Side-chain substitutions in a minibinder against a DUF4440 protein

The target was a DUF4440 domain-containing protein from Actinomycetota, possibly one domain of a longer chain, and the binder was a helical minibinder of 94 residues.

Target sequence: MNDTKQSAEDLAILAQLNNDYVHSDQFNDVQRFSEFLAEDFIVQTPGVTRNREEFLEYIAKPRPFKDLAVHDVNIRILSDVALIHARATYTMLDDGVHQEALYTDTYQKREGTWVCVAACAIAPGA

Starting binder: MTEASKKFIEALIIYNKGEILFNTAKQEGFSEESYEEMKSIRKEFLKTLKEFEKIVKKNGNENDKKLLAYGKYDYATMVFYEKLFEMFLEEQNQ

This is the structural model for those sequences.
């Protein structure tokens, strides 16, 4: 039984997936998203819910923000499910306003591979 | 993918709807309509959580029990949000 070694390896993979998600979101990397988003992926944000294909179409468009960064990353592995909690910061291109979001991304290990099955983002409380 | 983890994710997606609704109402204002929606989401979550609990009770391993515990914590959070929602709506309408 190698649960400690497997958990460390899973944490490293999930941390890299979080970095890839952030990079892909900022730089329109539709190809990378297509590799780790599950076929049944859903993303939930205020006023908008998108399935995988809707999200990939959205990501392909010019991003309305710059300087996307993530902070306070907390990864929890709960069996074949993992949750990534973090705080994102970015600057809107149209008005220069600095924005924040709190997000939770849900990963599931399917056939030995972690894939993103759900994402949820909200604005921090006022 | 186990049946338990599939049900957990179903519940989480419902939980996310509740969290988004509460956060949106805090920023934009509470209404009787959105309060009814919050109650509906909580009931939907509870129904899904009961189905999840049945799955874990039948065939759950130790990891499945951890997922169920997390789901129960999420439910408690939703009940708390519903009560805060009710409070904020009453204060807003004064």

The site lay mainly on the target's strands and their adjoining loops. Binder helix 1 ran from the target's D80 and Q108 past Q44 and C120 to I122, while helix 3 lay against its R76, L78, S79, V81 and L83. All structures and effects on binding were computed, and none was measured. Each mutant was compared with the template, the best design up to that point. Substituted residues always belong to the binder.

1. N23->F + Q27->L altered helix 1, where N23 touched the target's I122 and hydrogen-bonded to its A123 backbone, and Q27 grazed its A123 and P124. The mutant's predicted affinity sank far below the template's. F23 still met I122 but could not make the hydrogen bond, and L27 only brushed the target's G125. Exposed loop backbone may have been poorly served by nonpolar side chains.

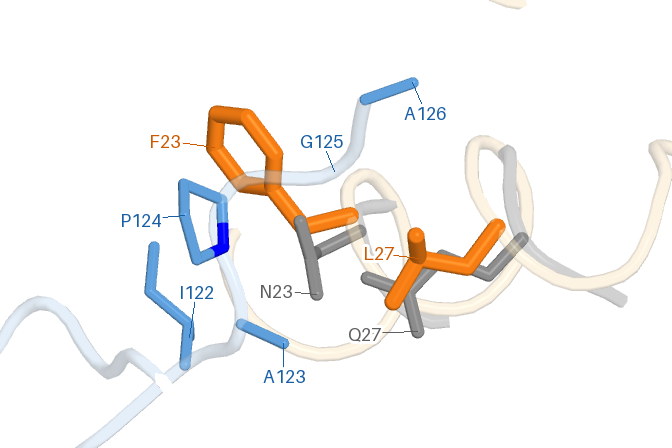
N23->F + Q27->L beside target residues I122 to A126, with old side chains gray, new ones orange and the target's residues blue. Dashes in these pictures mark polar contacts in a single prediction; the text counts only contacts that most of the models share.

2. S5->R + F8->P + E19->Q also fell in helix 1. S5 hydrogen-bonded to the target's D80 and Q108, F8 rested on its V81, and E19 on its I122. Incorporating the three was predicted to reduce affinity sharply. No reliable binding mode emerged. Proline disrupts helices and arginine needs much more room than serine, so either could have been responsible.

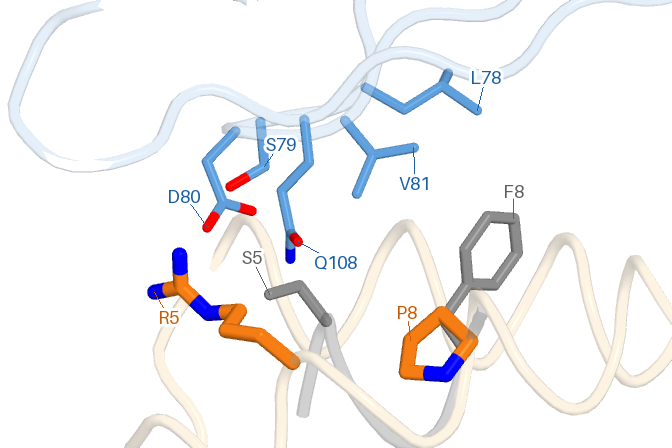
S5->R + F8->P overlaid on the template's pose, near the target's L78 to V81 and Q108.

3. F8->Y + N23->K + L67->F changed the residues against the target's V81 and I122, along with L67 of helix 3, which lay on the target's L78 and V81. The computed outcome was a large loss of binding. The binder could not be placed with confidence. An added hydroxyl or a bulky ring may have fitted the aliphatic patch badly, and lysine may have been unable to replace the hydrogen bond of N23.

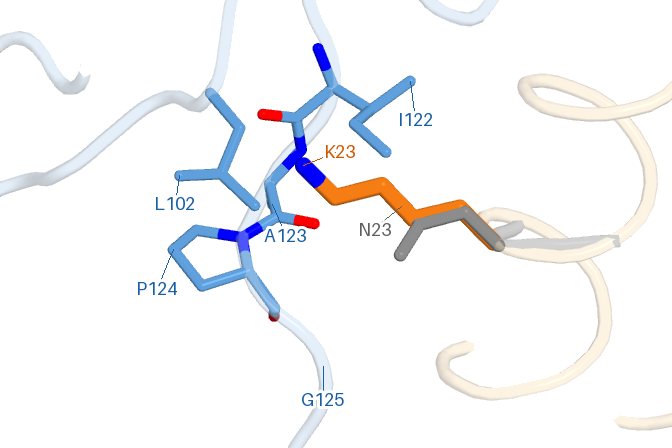
N23->K overlaid on the template's pose, near the target's L102 and I122 to G125.

4. M1->F + Y70->T replaced the terminal methionine, which touched the target's Q108 and R110, and a helix 3 tyrosine that covered its R76, L78 and L83 and hydrogen-bonded to R76. In comparison to the template, the mutant showed far lower predicted affinity. F1 kept the old contacts and added a backbone hydrogen bond to the target's D80, but T70 scarcely reached R76. Binder L12 also lost its contact, and N23 its hydrogen bond. Removing the tyrosine ring seemed the likelier cause.

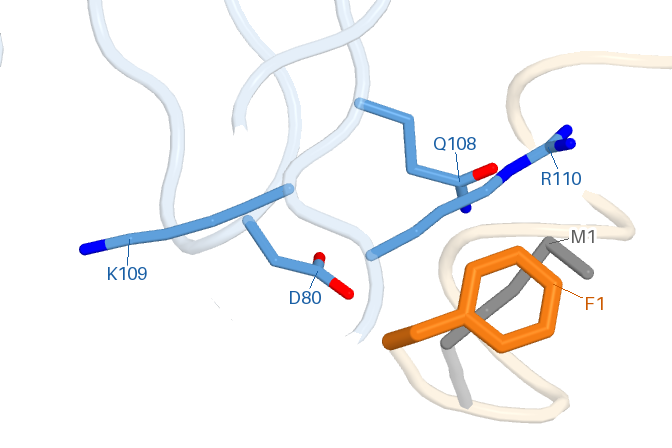
M1->F beside the target's D80, Q108, K109 and R110.

5. T2->D + K17->Y involved two marginal residues: T2, in the opening loop, skimmed the target's D80, and K17, in helix 1, skimmed its Q44. The mutant's modelled affinity fell well beneath the template's. Its position on the target was uncertain. Repulsion between D2 and D80 was conceivable, but such slight original contacts did not explain so large an effect.

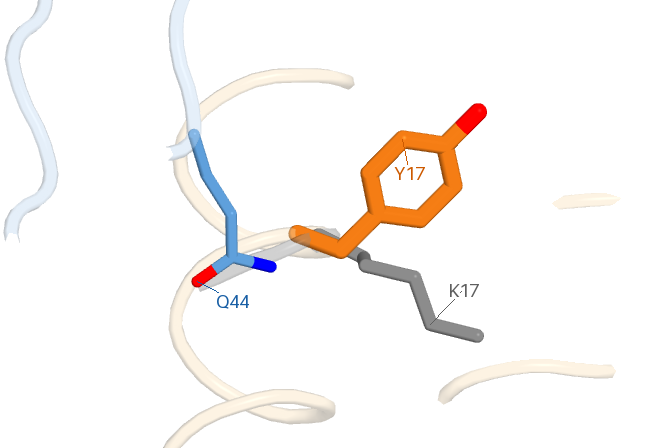
K17->Y overlaid on the template's pose, near the target's Q44.

6. S5->Y + I13->N exchanged the serine bonded to the target's D80 and Q108, and a helix 1 isoleucine that lay on its I42 and made a backbone hydrogen bond to its Q44. Incorporating the pair was expected to weaken binding greatly. No dependable complex was obtained. Tyrosine may have crowded the space around the serine, while asparagine would have offered I42 a poor, polar partner.

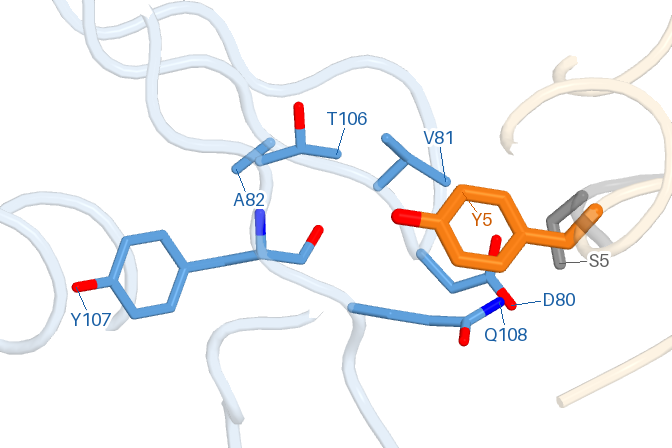
S5->Y overlaid on the template's pose, near the target's D80 to A82 and T106 to Q108.

7. L12->R + I13->N + I20->S lay along the binding face of helix 1. L12 met the target's T106, I13 its I42, and I20 its Q44, T45, P46, C120 and I122. The predicted outcome was a severe loss of binding. The model settled on no clear arrangement. Making all three side chains polar probably removed much of the hydrophobic surface that the helix buried.

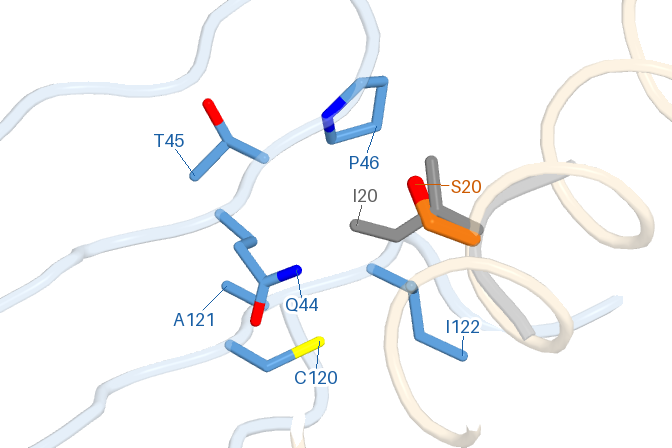
I20->S overlaid on the template's pose, near the target's Q44 to P46 and C120 to I122.

8. I20->A + N23->H changed the isoleucine between the target's P46 and C120 and the asparagine bonded to its A123 backbone. Relative to the template, the mutant showed a steep drop in computed affinity. Its placement was again unreliable. Alanine was probably too small to fill the space, and histidine may have lacked the geometry for the hydrogen bond.

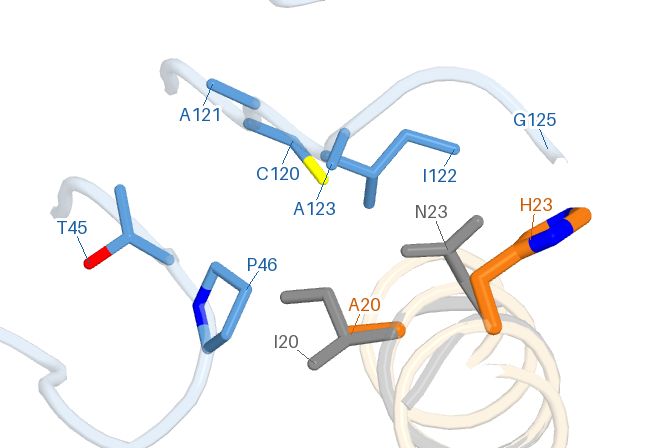
I20->A + N23->H overlaid on the template's pose, near the target's T45, P46, C120 to A123 and G125.

9. L12->I + N63->D made conservative changes against the target's T106 and, in helix 3, its S79. The mutant's predicted affinity rose above the template's, and it became the new template. I12 only grazed T106, while D63 stayed on S79. Binder N23 gained contact with the target's A126 and L67 with its S79, although M1 left its R110. A small resettling of the binder may have helped, but neither substitution could be credited alone.

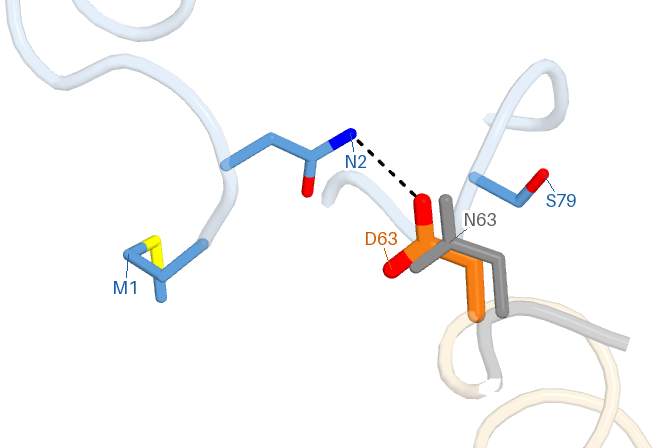
N63->D beside the target's M1, N2 and S79.

10. E19->Q + Y70->W altered the glutamate on the target's I122 and the tyrosine across its R76, L78 and L83. Incorporating both was predicted to reduce affinity. Q19 made no lasting contact, and W70 kept L78 and L83 but lost R76. Binder K26 let go of the target's A126, while M1 regained the target's R110 and K66 reached its L78. Tryptophan appeared to preserve more of the tyrosine's role than threonine had, though the loss could also have arisen at position 19.

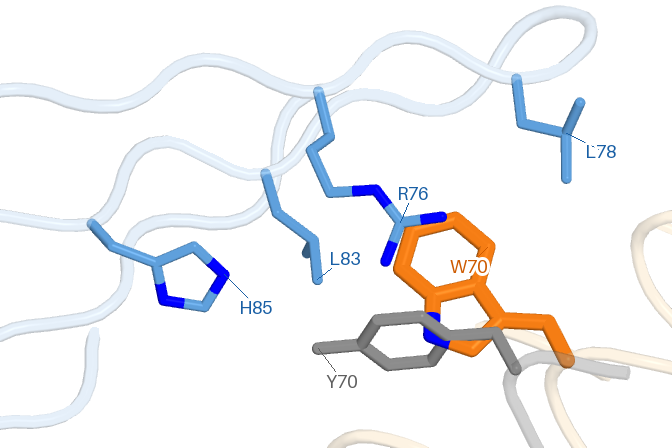
Y70->W beside the target's R76, L78, L83 and H85.

11. K6->D + T24->I + L67->F replaced two helix 1 residues that lightly touched the target's Q108 and P46, respectively, and the leucine on its L78 and S79. The modelled outcome was a major loss of binding. No trustworthy pose was found. F67 had also been present in mutant 3, suggesting that a rigid ring fitted poorly there, although it was never tested alone.

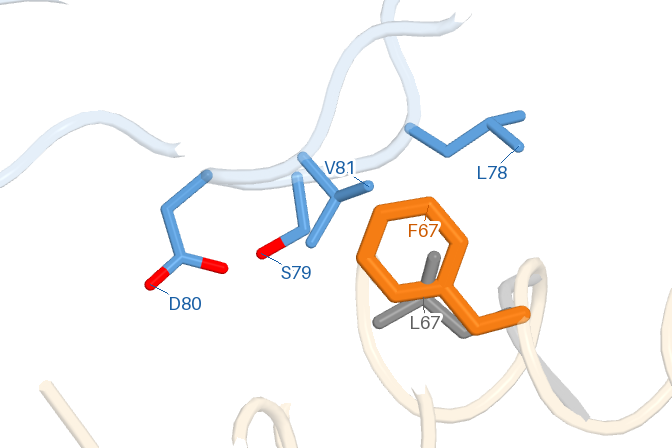
L67->F overlaid on the template's pose, near the target's L78 to V81.

12. S5->H + L67->I revisited the serine bonded to the target's D80 and Q108 and the leucine on its L78 and S79. Compared with the template, the mutant showed much weaker predicted binding. H5 still bonded to D80 but not Q108, and I67 retained only L78. Farther along helix 1, N23 and K26 both lost the target's A126. A larger residue at 5 or a beta-branched one at 67 may have shifted the binder.

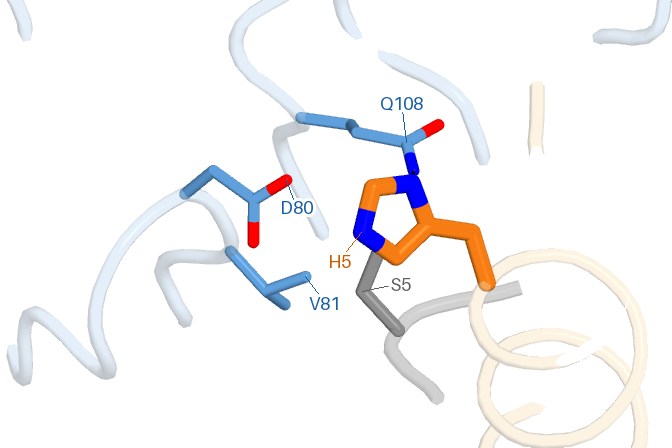
S5->H beside the target's D80, V81 and Q108.

13. L67->M + L89->I changed that same leucine and another in helix 3 that had no persistent target contact. The mutant's computed affinity exceeded the template's, and both substitutions were carried forward. M67 lay on the target's L78 and V81, and binder F8 also reached L78, although K26 lost its hydrogen bond to the target's A126 backbone. Flexible methionine plausibly fitted this patch better than phenylalanine or isoleucine. I89 remained out of contact, but an indirect effect could not be excluded.

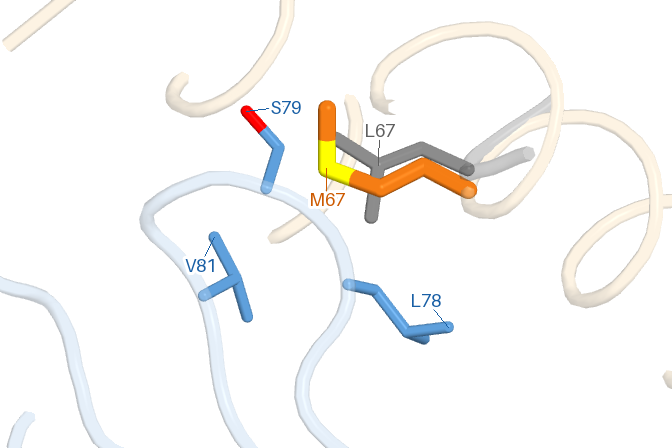
L67->M beside the target's L78, S79 and V81.

14. F8->K + I9->R + N16->Q all lay in helix 1. F8 covered the target's L78 and V81, I9 its V81, Q108 and V117, and N16 touched its C120 and hydrogen-bonded to its Q44. Incorporating the three was expected to lower affinity drastically. The binder found no well-defined position. Placing positive charges against a largely hydrophobic patch was the most plausible reason.

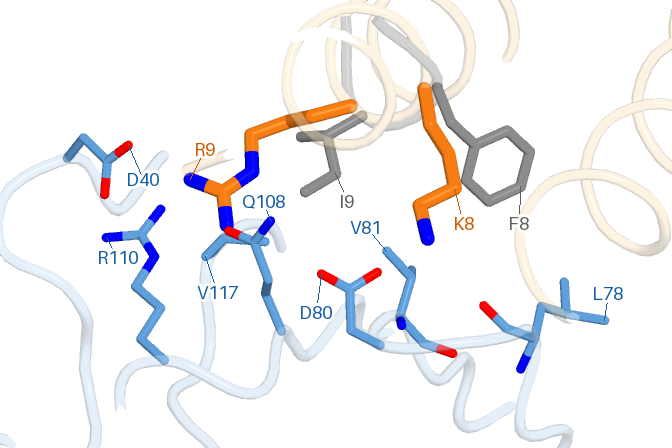
F8->K + I9->R overlaid on the template's pose, near the target's D40, L78, D80, V81, Q108, R110 and V117.

15. N16->Q + I20->V + T24->Y followed successive turns of helix 1. N16 met the target's Q44 and C120, I20 spanned its Q44 to P46 and C120, and T24 grazed its P46. The predicted outcome was a gain in binding, making this mutant the template. Q16 kept only C120, V20 kept Q44 to P46, and Y24 settled on the target's P46 and G47. Binder F8, I13 and N23 gained the target's L83, A118 and P46, respectively, while M67 lost its V81 and Y70 its L78. Aromatic rings pack well against proline, so Y24 may have outweighed the lost hydrogen bond, though its effect was not isolated. The result also suggested that Q16 was not the main liability in mutant 14.

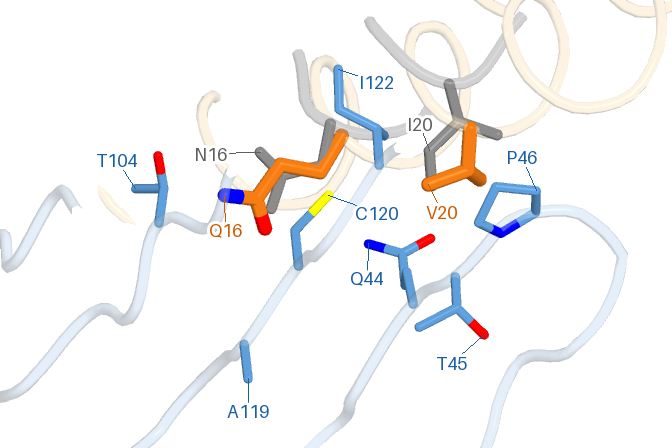
N16->Q + I20->V beside the target's Q44 to P46, T104, A119, C120 and I122.

16. A76->G + L84->R changed two helix 3 residues that made no sustained contact with the target. In comparison to the template, the mutant showed essentially unchanged predicted affinity, and the template was retained. Neither new residue engaged the target, which probably explained the tolerance.

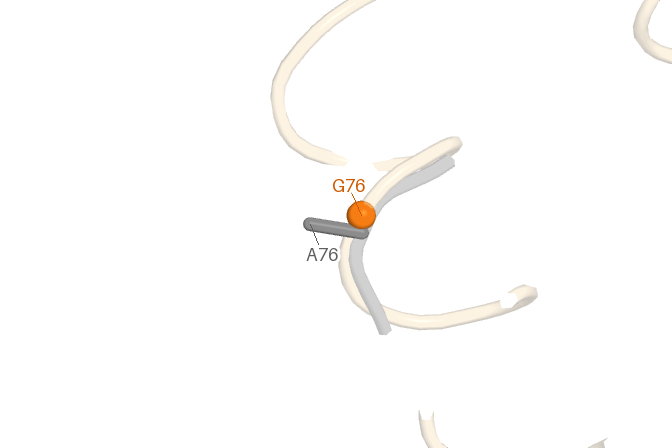
A76->G, with no target residue near enough to be drawn.

The best design was mutant 15, carrying L12->I + N16->Q + I20->V + T24->Y + N63->D + L67->M + L89->I. Its interface was modelled with confidence, and its predicted binding was far stronger than that of the starting design.

Final binder: MTEASKKFIEAIIIYQKGEVLFNYAKQEGFSEESYEEMKSIRKEFLKTLKEFEKIVKKNGNEDDKKMLAYGKYDYATMVFYEKLFEMFIEEQNQ

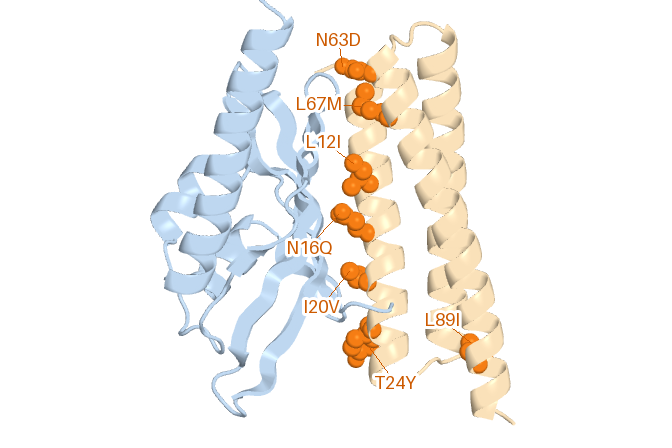
The final complex, with the target pale blue, the binder pale orange and the side chains that differ from the start as orange spheres.

Because substitutions were always tested in groups, the preferences of single positions remained inferences. The predictions favored a hydrophobic face on helix 1: binder F8 and I9 over the target's patch of L78, V81, L83 and V117, I13 on its I42 and A118, and a branched aliphatic residue at 20 against its Q44 to P46. Tyrosine at 24 extended this face to the target's G47, and either amide was accommodated at 16, beside its C120. Toward the ends of the helix, the predictions favored small polar residues, with serine at 5 bonding to the target's D80 and asparagine at 23 to its A123 backbone. On helix 3 they favored aspartate at 63 by the target's S79, methionine at 67 on its L78, and tyrosine at 70 across its R76 and L83.

The predictions disfavored combinations that put charge, polarity or proline at binder positions 8, 9 or 13, arginine at 12, or very small residues at 20. They also disfavored those with larger residues at 5 or 23, phenylalanine or isoleucine at 67, or replacements for E19 or Y70.